# Shaping a minibinder against a spore coat protein

The starting design was a helical minibinder of 81 residues, docked against a spore coat protein from Bacillota. Every structure here is computed, and each gain or loss reflects a prediction about the interface, not a measured affinity.

Target sequence: MNQKIVNMIEAYQEDKDFFGAIKNEDINKVEKELAIKIPEQYRDFILKYGSGGICGVDIEGVEGELGSSMLQATKRYRELGLANEYIVVYDLGEYVLCMDTSDTEEDSKVYSWERTSKKPELRYDSFDDFLEDYFQEAIDNY

Starting binder: SLEEAIKKVLKEVLLELKAEGKIDELYGMDPEEMKKVLDEALKENKGNKEVKEEFGEESESFLNKLLTEMPMKKLIRFVKD

The predicted pose of the binder on its target:
Amino acid sequence: MNQKIVNMIEAYQEDKDFFGAIKNEDINKVEKELAIKIPEQYRDFILKYGSGGICGVDIEGVEGELGSSMLQATKRYRELGLANEYIVVYDLGEYVLCMDTSDTEEDSKVYSWERTSKKPELRYDSFDDFLEDYFQEAIDNY
Amino acid sequence: SLEEAIKKVLKEVLLELKAEGKIDELYGMDPEEMKKVLDEALKENKGNKEVKEEFGEESESFLNKLLTEMPMKKLIRFVKD
């Protein structure tokens, strides 16, 4: 995770903004259930923080023995037409941010998807680029 | 404390719902529907009855406020540990 994101979290996080650290086993179980591999930058976020965010940004993730918000959001949007290679990382209601898990490169791209759209639209070259931008925008408007 | 007792009760209720295969659907429910499911499960939970006996109306008021104000993701963070 890039240092700018870490600095923003340290400066702005409040109590209950993040679930907390997650075991690899909890992530592996989600990967098996979805039949996908979680991209490395997003996996690193989940390992350290589980799920959550700052300043009203609330990233999907894994919540230990109680389950996974990312797993359930992905299942819901697959039922609404999102292709099976995508996982949902942030649900904004009108649209979602999602990542293509069929890309075997280290820094999988982040797309936006609306339910009326036939395919996701490219927004960021990596999870860290997406997270930095959304956290910075949330800070600027908080 | 009341807060610690309520955390334990809510975690037990969520784990009971998980064992029944009912926790996953909570993530997709709107807040009113989620609260109805949790209120029903709390009625039958032995730990909740014990907390009501110990803390009285304060426990019911605290619990109602939490379930009205807190979405599923925040509830999960509240009951962690």

Three binder helices met a surface made mostly of loops. From helix 1, L14 and L15 rested on target L66, while K11 and K18 engaged target E65. From helix 2, Y27 lay along target S68, S69 and Q72 and hydrogen-bonded to the backbone of L66, with D24 bonding to target Q72.

On helix 6, K73 formed salt bridges with target D58 and E60, and I76 sat against target F19, E63 and L66. Binder R77 stretched along the target loop from K16 to F19, bonding to its backbone and pairing with D58. Binder K74 and K80 also held this loop.

Each design was built from the incumbent, the best so far, and compared with it.

## Design 1

Y27->F, K73->F, R77->D and K80->H brought a large predicted loss. No reliable pose emerged, so the explanation rests on the old contacts. Phenylalanine lacks tyrosine's hydroxyl and cannot replace lysine's salt bridges to target D58 and E60. Aspartate at binder position 77 would also put negative charge beside D58, plausibly turning attraction into repulsion.

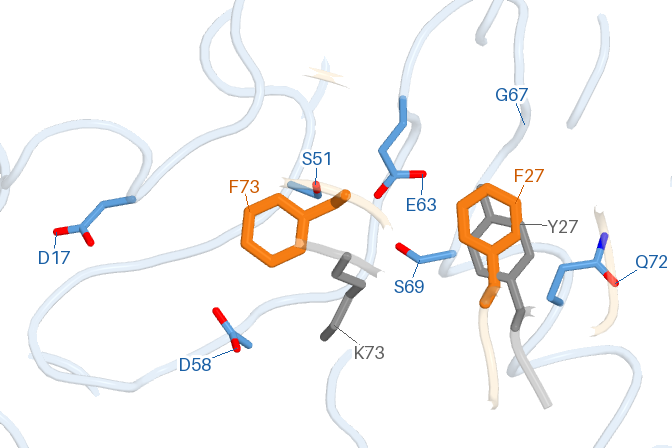
Y27->F and K73->F are shown with target D58, E63, S69 and Q72, with old side chains gray, new ones orange and target residues blue. Here and below, any dashes link polar atoms that lie close in one sampled model; some don't hold up in repeat predictions, and the text doesn't count them.

## Design 2

K18->W, I76->F and R77->Y left predicted binding about the same, and the incumbent stayed. Binder Y77 gave up the salt bridge to target D58 but still covered F18 and F19, and it found hydrogen bonds to target S51 and G52. Binder W18 traded target E65 for L66, while binder F76 traded target F19 for G67. The new contacts may have roughly repaid the old.

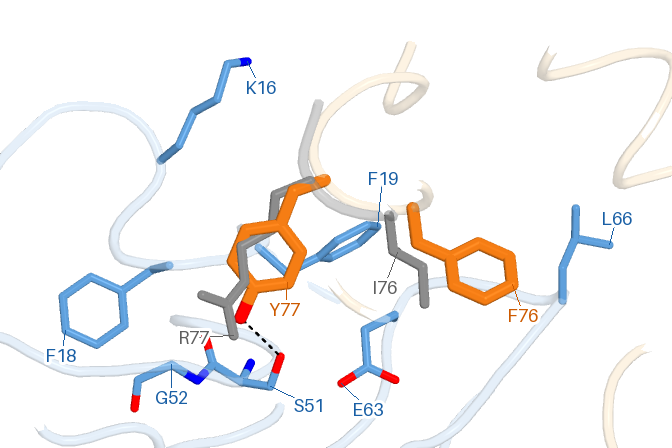
R77->Y and I76->F appear among target F18, F19, S51, G52, E63 and L66.

## Design 3

The combination G28->W, R77->W, F78->Y and K80->T was predicted to weaken binding. Binder W28 gained packing on target R76, and W77 covered the loop from target K16 to F19. However, arginine's backbone hydrogen bonds and its salt bridge to target D58 were gone, as was binder K80's bond to the F19 backbone. Added bulk apparently did not make up for these polar contacts.

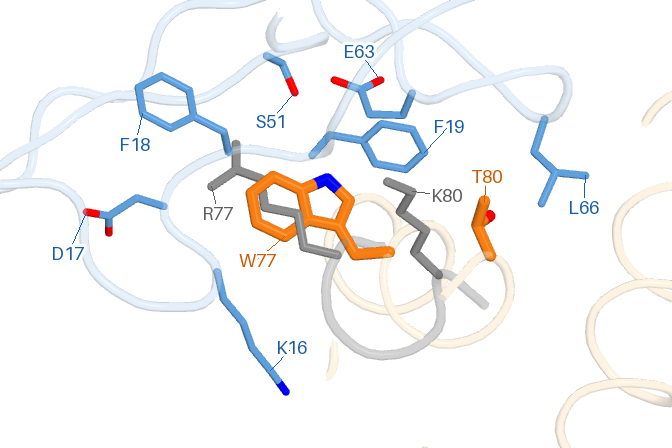
R77->W and K80->T are drawn beside target K16, D17, F18 and F19.

## Design 4

With V9->A, E32->K and I76->K, the result was a predicted loss. Only position 76 touched the target, and its lysine added a salt bridge to target E63 and a bond to the L66 backbone. Meanwhile, binder L14 and I23 came away from L66. Charge beside that leucine may have disturbed the nonpolar packing, though the other two edits could have contributed.

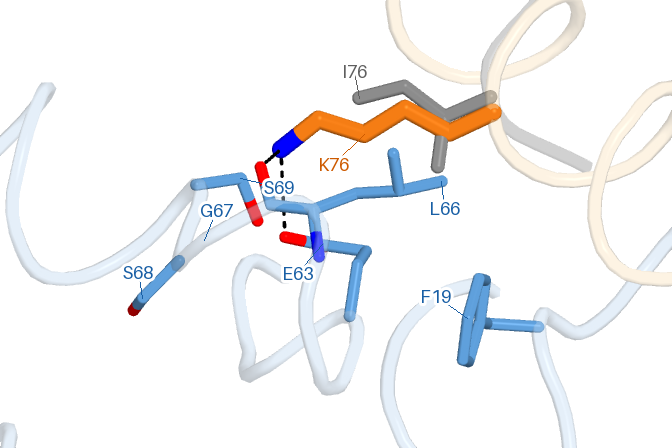
I76->K is shown with target F19, E63 and L66.

## Design 5

Y27->H, K73->H, I76->L and K80->N were predicted to diminish binding sharply, and the complex could not be modelled with confidence. Histidine is shorter than tyrosine and mostly uncharged at neutral pH. It probably could neither reproduce binder Y27's fit along target S68 to Q72 nor sustain binder K73's salt bridges.

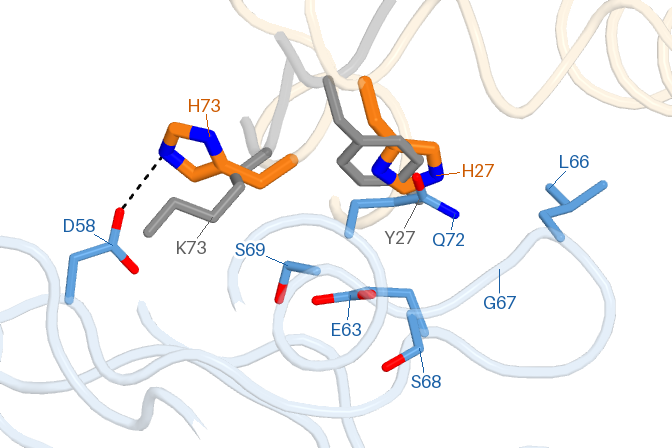
Y27->H and K73->H appear with target D58, S68, S69 and Q72.

## Design 6

The edits K18->N, K74->R and R77->H gave a predicted loss. Binder N18 kept the hydrogen bond to the target E65 backbone, but R74 no longer held target K16 or D17, despite retaining a positive charge. Binder H77 bonded to target S51 and the K16 backbone while losing D17 and D58. The weaker hold on these two aspartates is a likely cause.

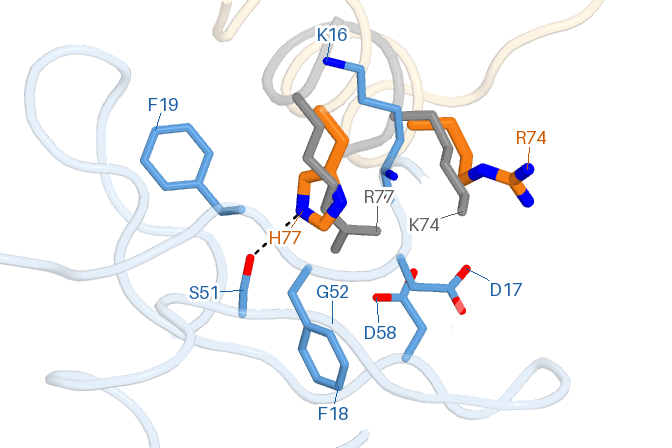
R77->H and K74->R are drawn with target K16, D17, S51 and D58.

## Design 7

E3->H, L15->F, F62->L and E69->Q were predicted to strengthen binding, and all four passed into the new incumbent. Only position 15 was in steady contact, with phenylalanine resting on target E65 and L66 as leucine had. Its broader face may have covered them better, and removing two glutamates may have suited this acidic target. Neither idea was tested alone. Binder Y27 added contact with target G67, while binder K11 lost its salt bridge and D24 its hydrogen bond.

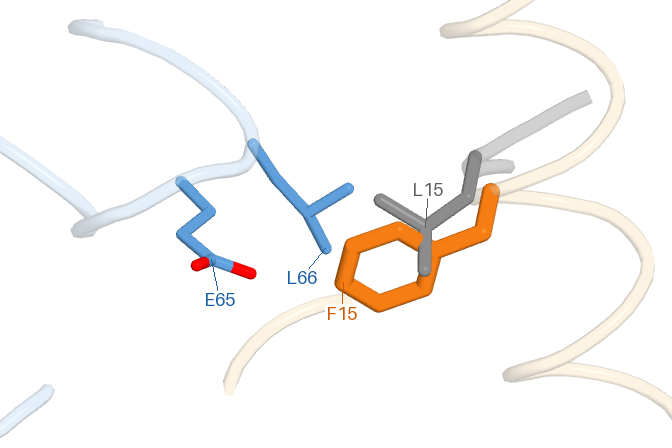
L15->F is shown against target E65 and L66.

## Design 8

For L10->A, K65->E and I76->M, the outcome was a predicted loss. Binder M76 touched the same target residues as isoleucine, namely F19, E63 and L66, and binder Y27 moved its hydrogen bond from the L66 backbone to E63. These small shifts explain little. Away from the interface, alanine may have loosened the binder's own packing, or the charge reversal may have been unfavorable.

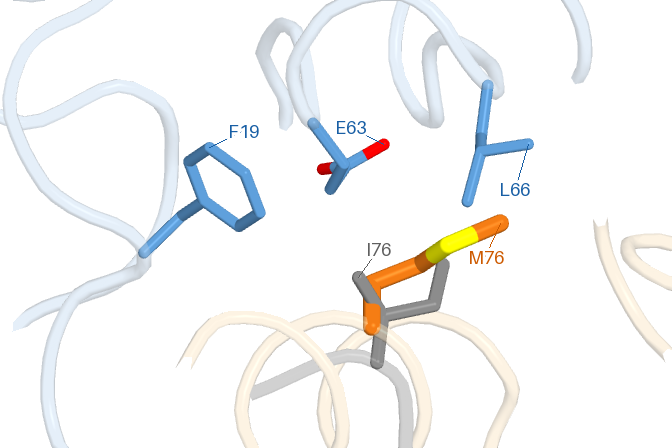
I76->M appears beside target F19, E63 and L66.

## Design 9

Together, L14->T, G28->F, K73->Y and I76->A produced a large predicted loss, with no dependable binding arrangement. Threonine and alanine both reduced the nonpolar surface available to target L66, while tyrosine removed the charge that had paired with target D58 and E60. Weakening both patches at once may have been too much.

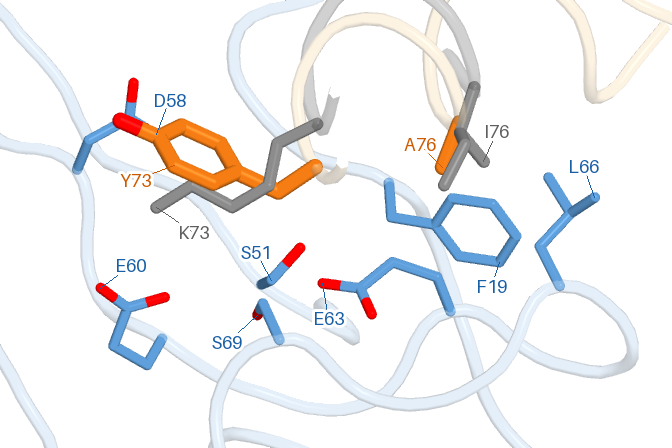
K73->Y and I76->A are drawn with target F19, D58, E60 and L66.

## Design 10

E4->L, K65->E and I76->M were predicted to weaken binding. Methionine again kept isoleucine's partners, and binder Y27 again lost its bond to the target L66 backbone. This design shared K65->E and I76->M with design 8, which cast suspicion on that pair without separating them. Adding negative charge to the binder could be costly against an acidic target, even without direct contact.

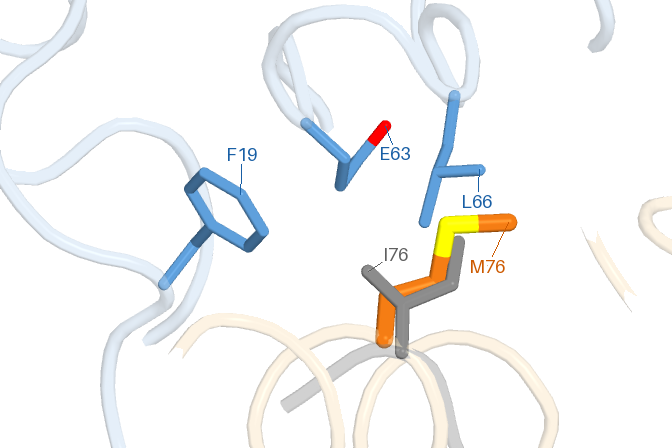
I76->M is shown among target F19, E63 and L66.

## Design 11

The set L17->A, N48->Y, S61->E and K74->M was predicted to diminish binding. The first three positions made no lasting contact, and binder K74 only grazed target D58 in this incumbent. Binder D24 and Y27 even gained hydrogen bonds, to target Q72 and E63 respectively. The contacts did not account for the loss, which may have come from a more negative charge or altered packing within the binder.

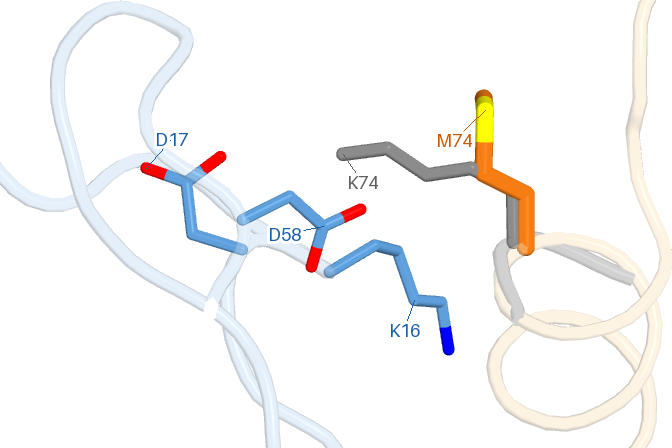
K74->M appears with target K16, D17 and D58.

## Design 12

E4->L, E57->K and I76->M made no clear difference to predicted binding and were not kept. Binder M76 held its usual partners, while Y27 exchanged the target L66 backbone for bonds to E63 and the S68 backbone. The design differed from design 10 only in having E57->K instead of K65->E. Its better result fitted a preference for less negative charge and suggested that methionine was tolerated.

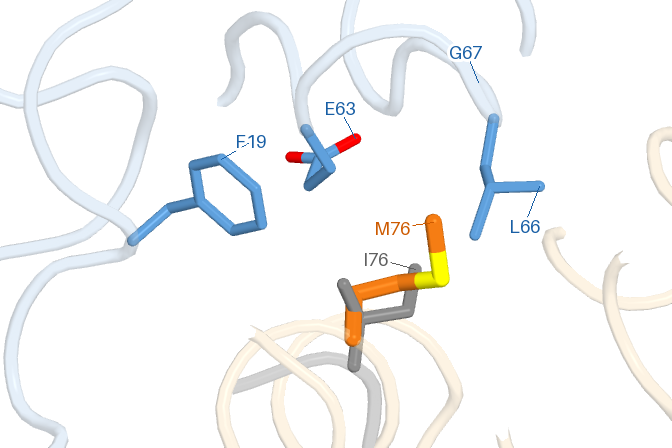
I76->M is drawn with target F19, E63, L66 and G67.

## Design 13

I23->F, G28->P, R77->A and F78->E led to a large predicted loss, and the binder's placement became uncertain. Alanine could not span the target loop from K16 to F19 or pair with D58 as arginine had. Proline might also have distorted binder helix 2 right beside Y27, so the damage could have had several sources.

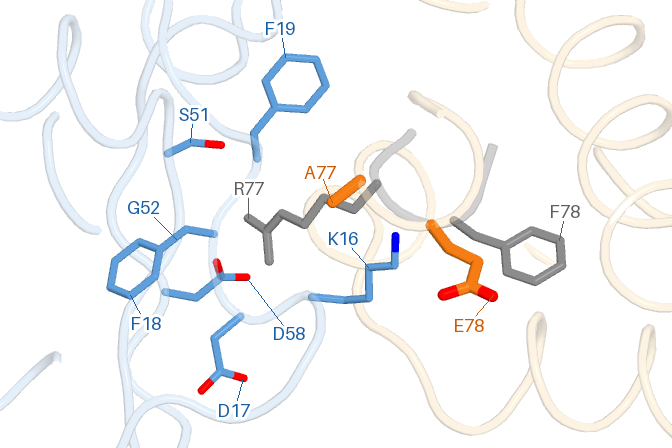
R77->A and F78->E are shown with target K16, D17, F18, F19 and D58.

## Design 14

F15->W, Y27->L, I76->V and R77->K were predicted to weaken binding greatly. No trustworthy pose was found. Leucine offered neither the ring nor the hydroxyl that binder Y27 presented to target L66 through Q72. Lysine kept arginine's charge but lacked its flat group of hydrogen-bond donors. Edits that preserve a broad chemical class can still remove the shape a site needs.

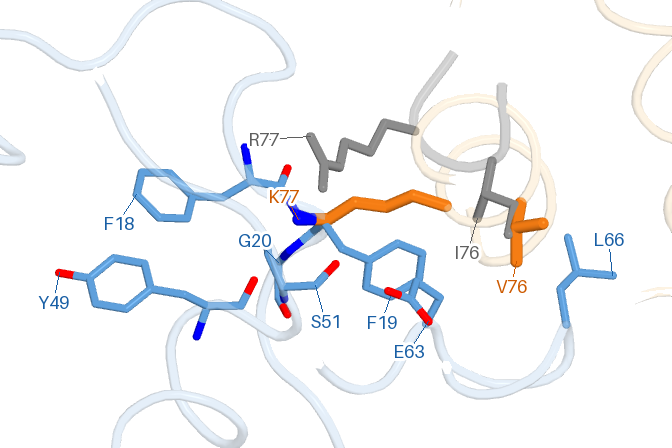
R77->K and I76->V, laid onto the earlier design's pose, appear with target F18, F19, E63 and L66.

## Design 15

The edits Y27->Q, K73->E, R77->Y and F78->M caused a large predicted loss and left no credible model of the complex. Glutamate at binder position 73 would face target D58 and E60 with a like charge, and glutamine removed the ring at 27. Design 2 had tolerated Y77 with binder Y27 and K73 intact, so those two losses were the stronger suspects.

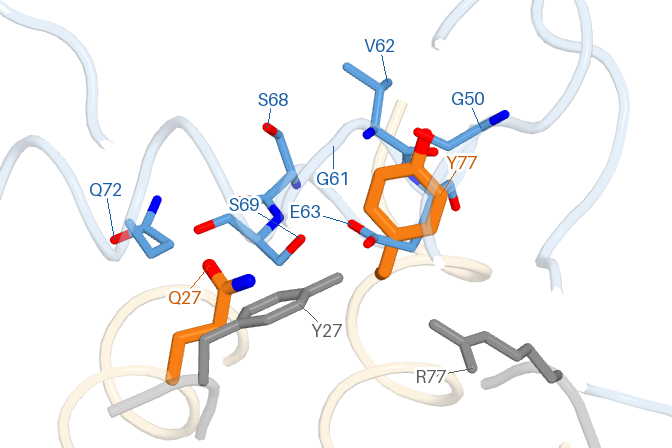
R77->Y and Y27->Q, placed on the earlier design's pose, are drawn with target E63, S68, S69 and Q72.

## Design 16

After F15->E, D24->E, K74->E and I76->A, predicted binding was essentially unchanged, and the incumbent remained. Binder E15 left the interface, A76 lost target L66, and E74 sat near the like charge of target D58. Binder E24 still touched target Q72, and Y27 gained packing and a hydrogen bond on target E63. The contacts hardly explained this tolerance, though binder Y27, K73 and R77 were all retained. Added negative charge was evidently not always costly.

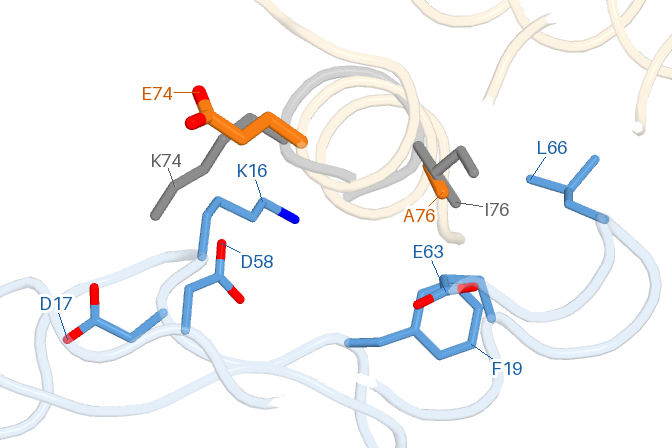
I76->A and K74->E are shown with target F19, D58, E63 and L66.

## Design 17

E4->L, M72->I and I76->M were predicted to boost binding, and this design became the incumbent. Binder M76 lay against target F19, E63 and L66. As in design 12, binder Y27 bonded to target E63 and the S68 backbone in place of L66, and here binder K73 lost its bond to the D58 backbone.

Having M72->I instead of E57->K was the only difference from design 12. Binder I72 made no steady contact, so it may have helped indirectly, perhaps by seating helix 6.

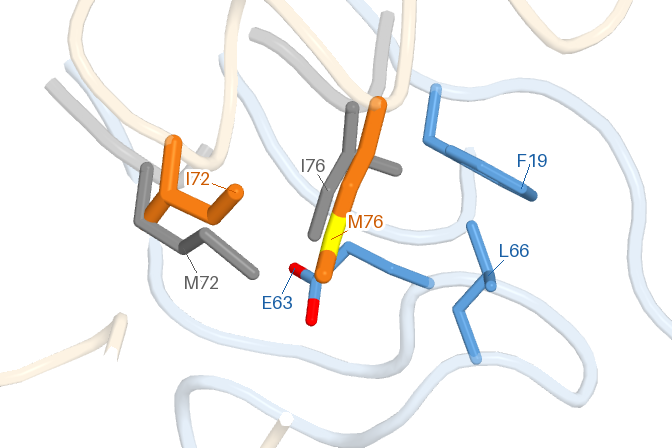
I76->M and M72->I appear with target F19, E63 and L66.

## Design 18

D24->G, K73->Y and F78->Y resulted in a predicted loss. Binder Y73 rested on target E63 but gave up the salt bridges to D58 and E60, and neighboring K74 lost its hold on target K16 and D17. Binder G24 and Y78 only brushed target Q72 and K16, respectively. The missing charge pairs were a plausible cause, alongside the thinner packing.

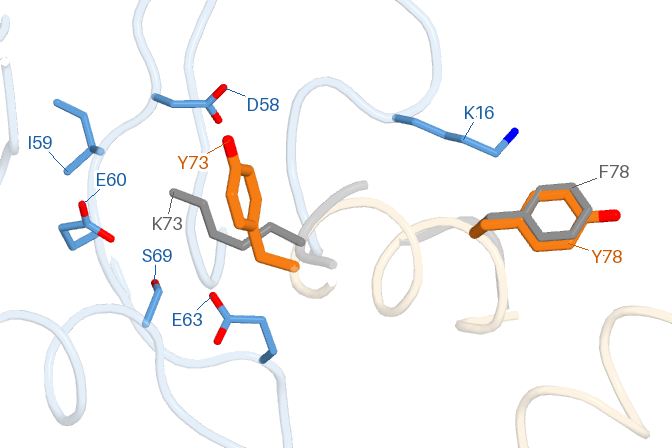
K73->Y and F78->Y are drawn with target K16, D58, E60 and E63.

## The best design and what the target wants

Design 17 was the best overall, with a confidently modelled interface and a large predicted gain over the start. It carried E3->H, E4->L, L15->F, F62->L, E69->Q, M72->I and I76->M.

Final binder: SLHLAIKKVLKEVLFELKAEGKIDELYGMDPEEMKKVLDEALKENKGNKEVKEEFGEESESLLNKLLTQMPIKKLMRFVKD

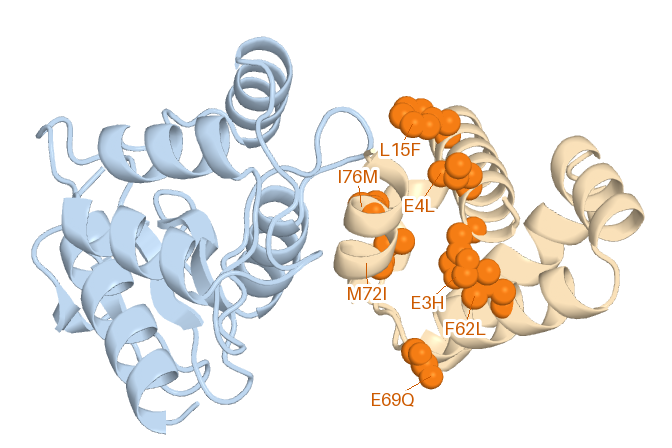
The whole final complex is shown with the target pale blue, the binder pale orange and side chains that differ from the start as orange spheres.

The predictions favor keeping three binder positions above all. Position 73 suited lysine, paired with target D58 and E60. Position 27 suited tyrosine, lying from target G67 to Q72 and bonding to E63. Every design that replaced either fared worse, although always with other edits present. Position 77 suited arginine, which combined packing, backbone bonds and a salt bridge to target D58. Only tyrosine replaced it without a predicted loss, and only once.

Around these, the predictions favor nonpolar side chains at binder positions 14, 15 and 76 to cover target L66, with 76 also reaching F19, though 15 and 76 allowed some latitude. Lysines at binder positions 18, 74 and 80 supported the edges. The predictions argue against acidic residues at 73 or 77, against trading salt bridges for bulk alone, and against weakening several main contacts at once.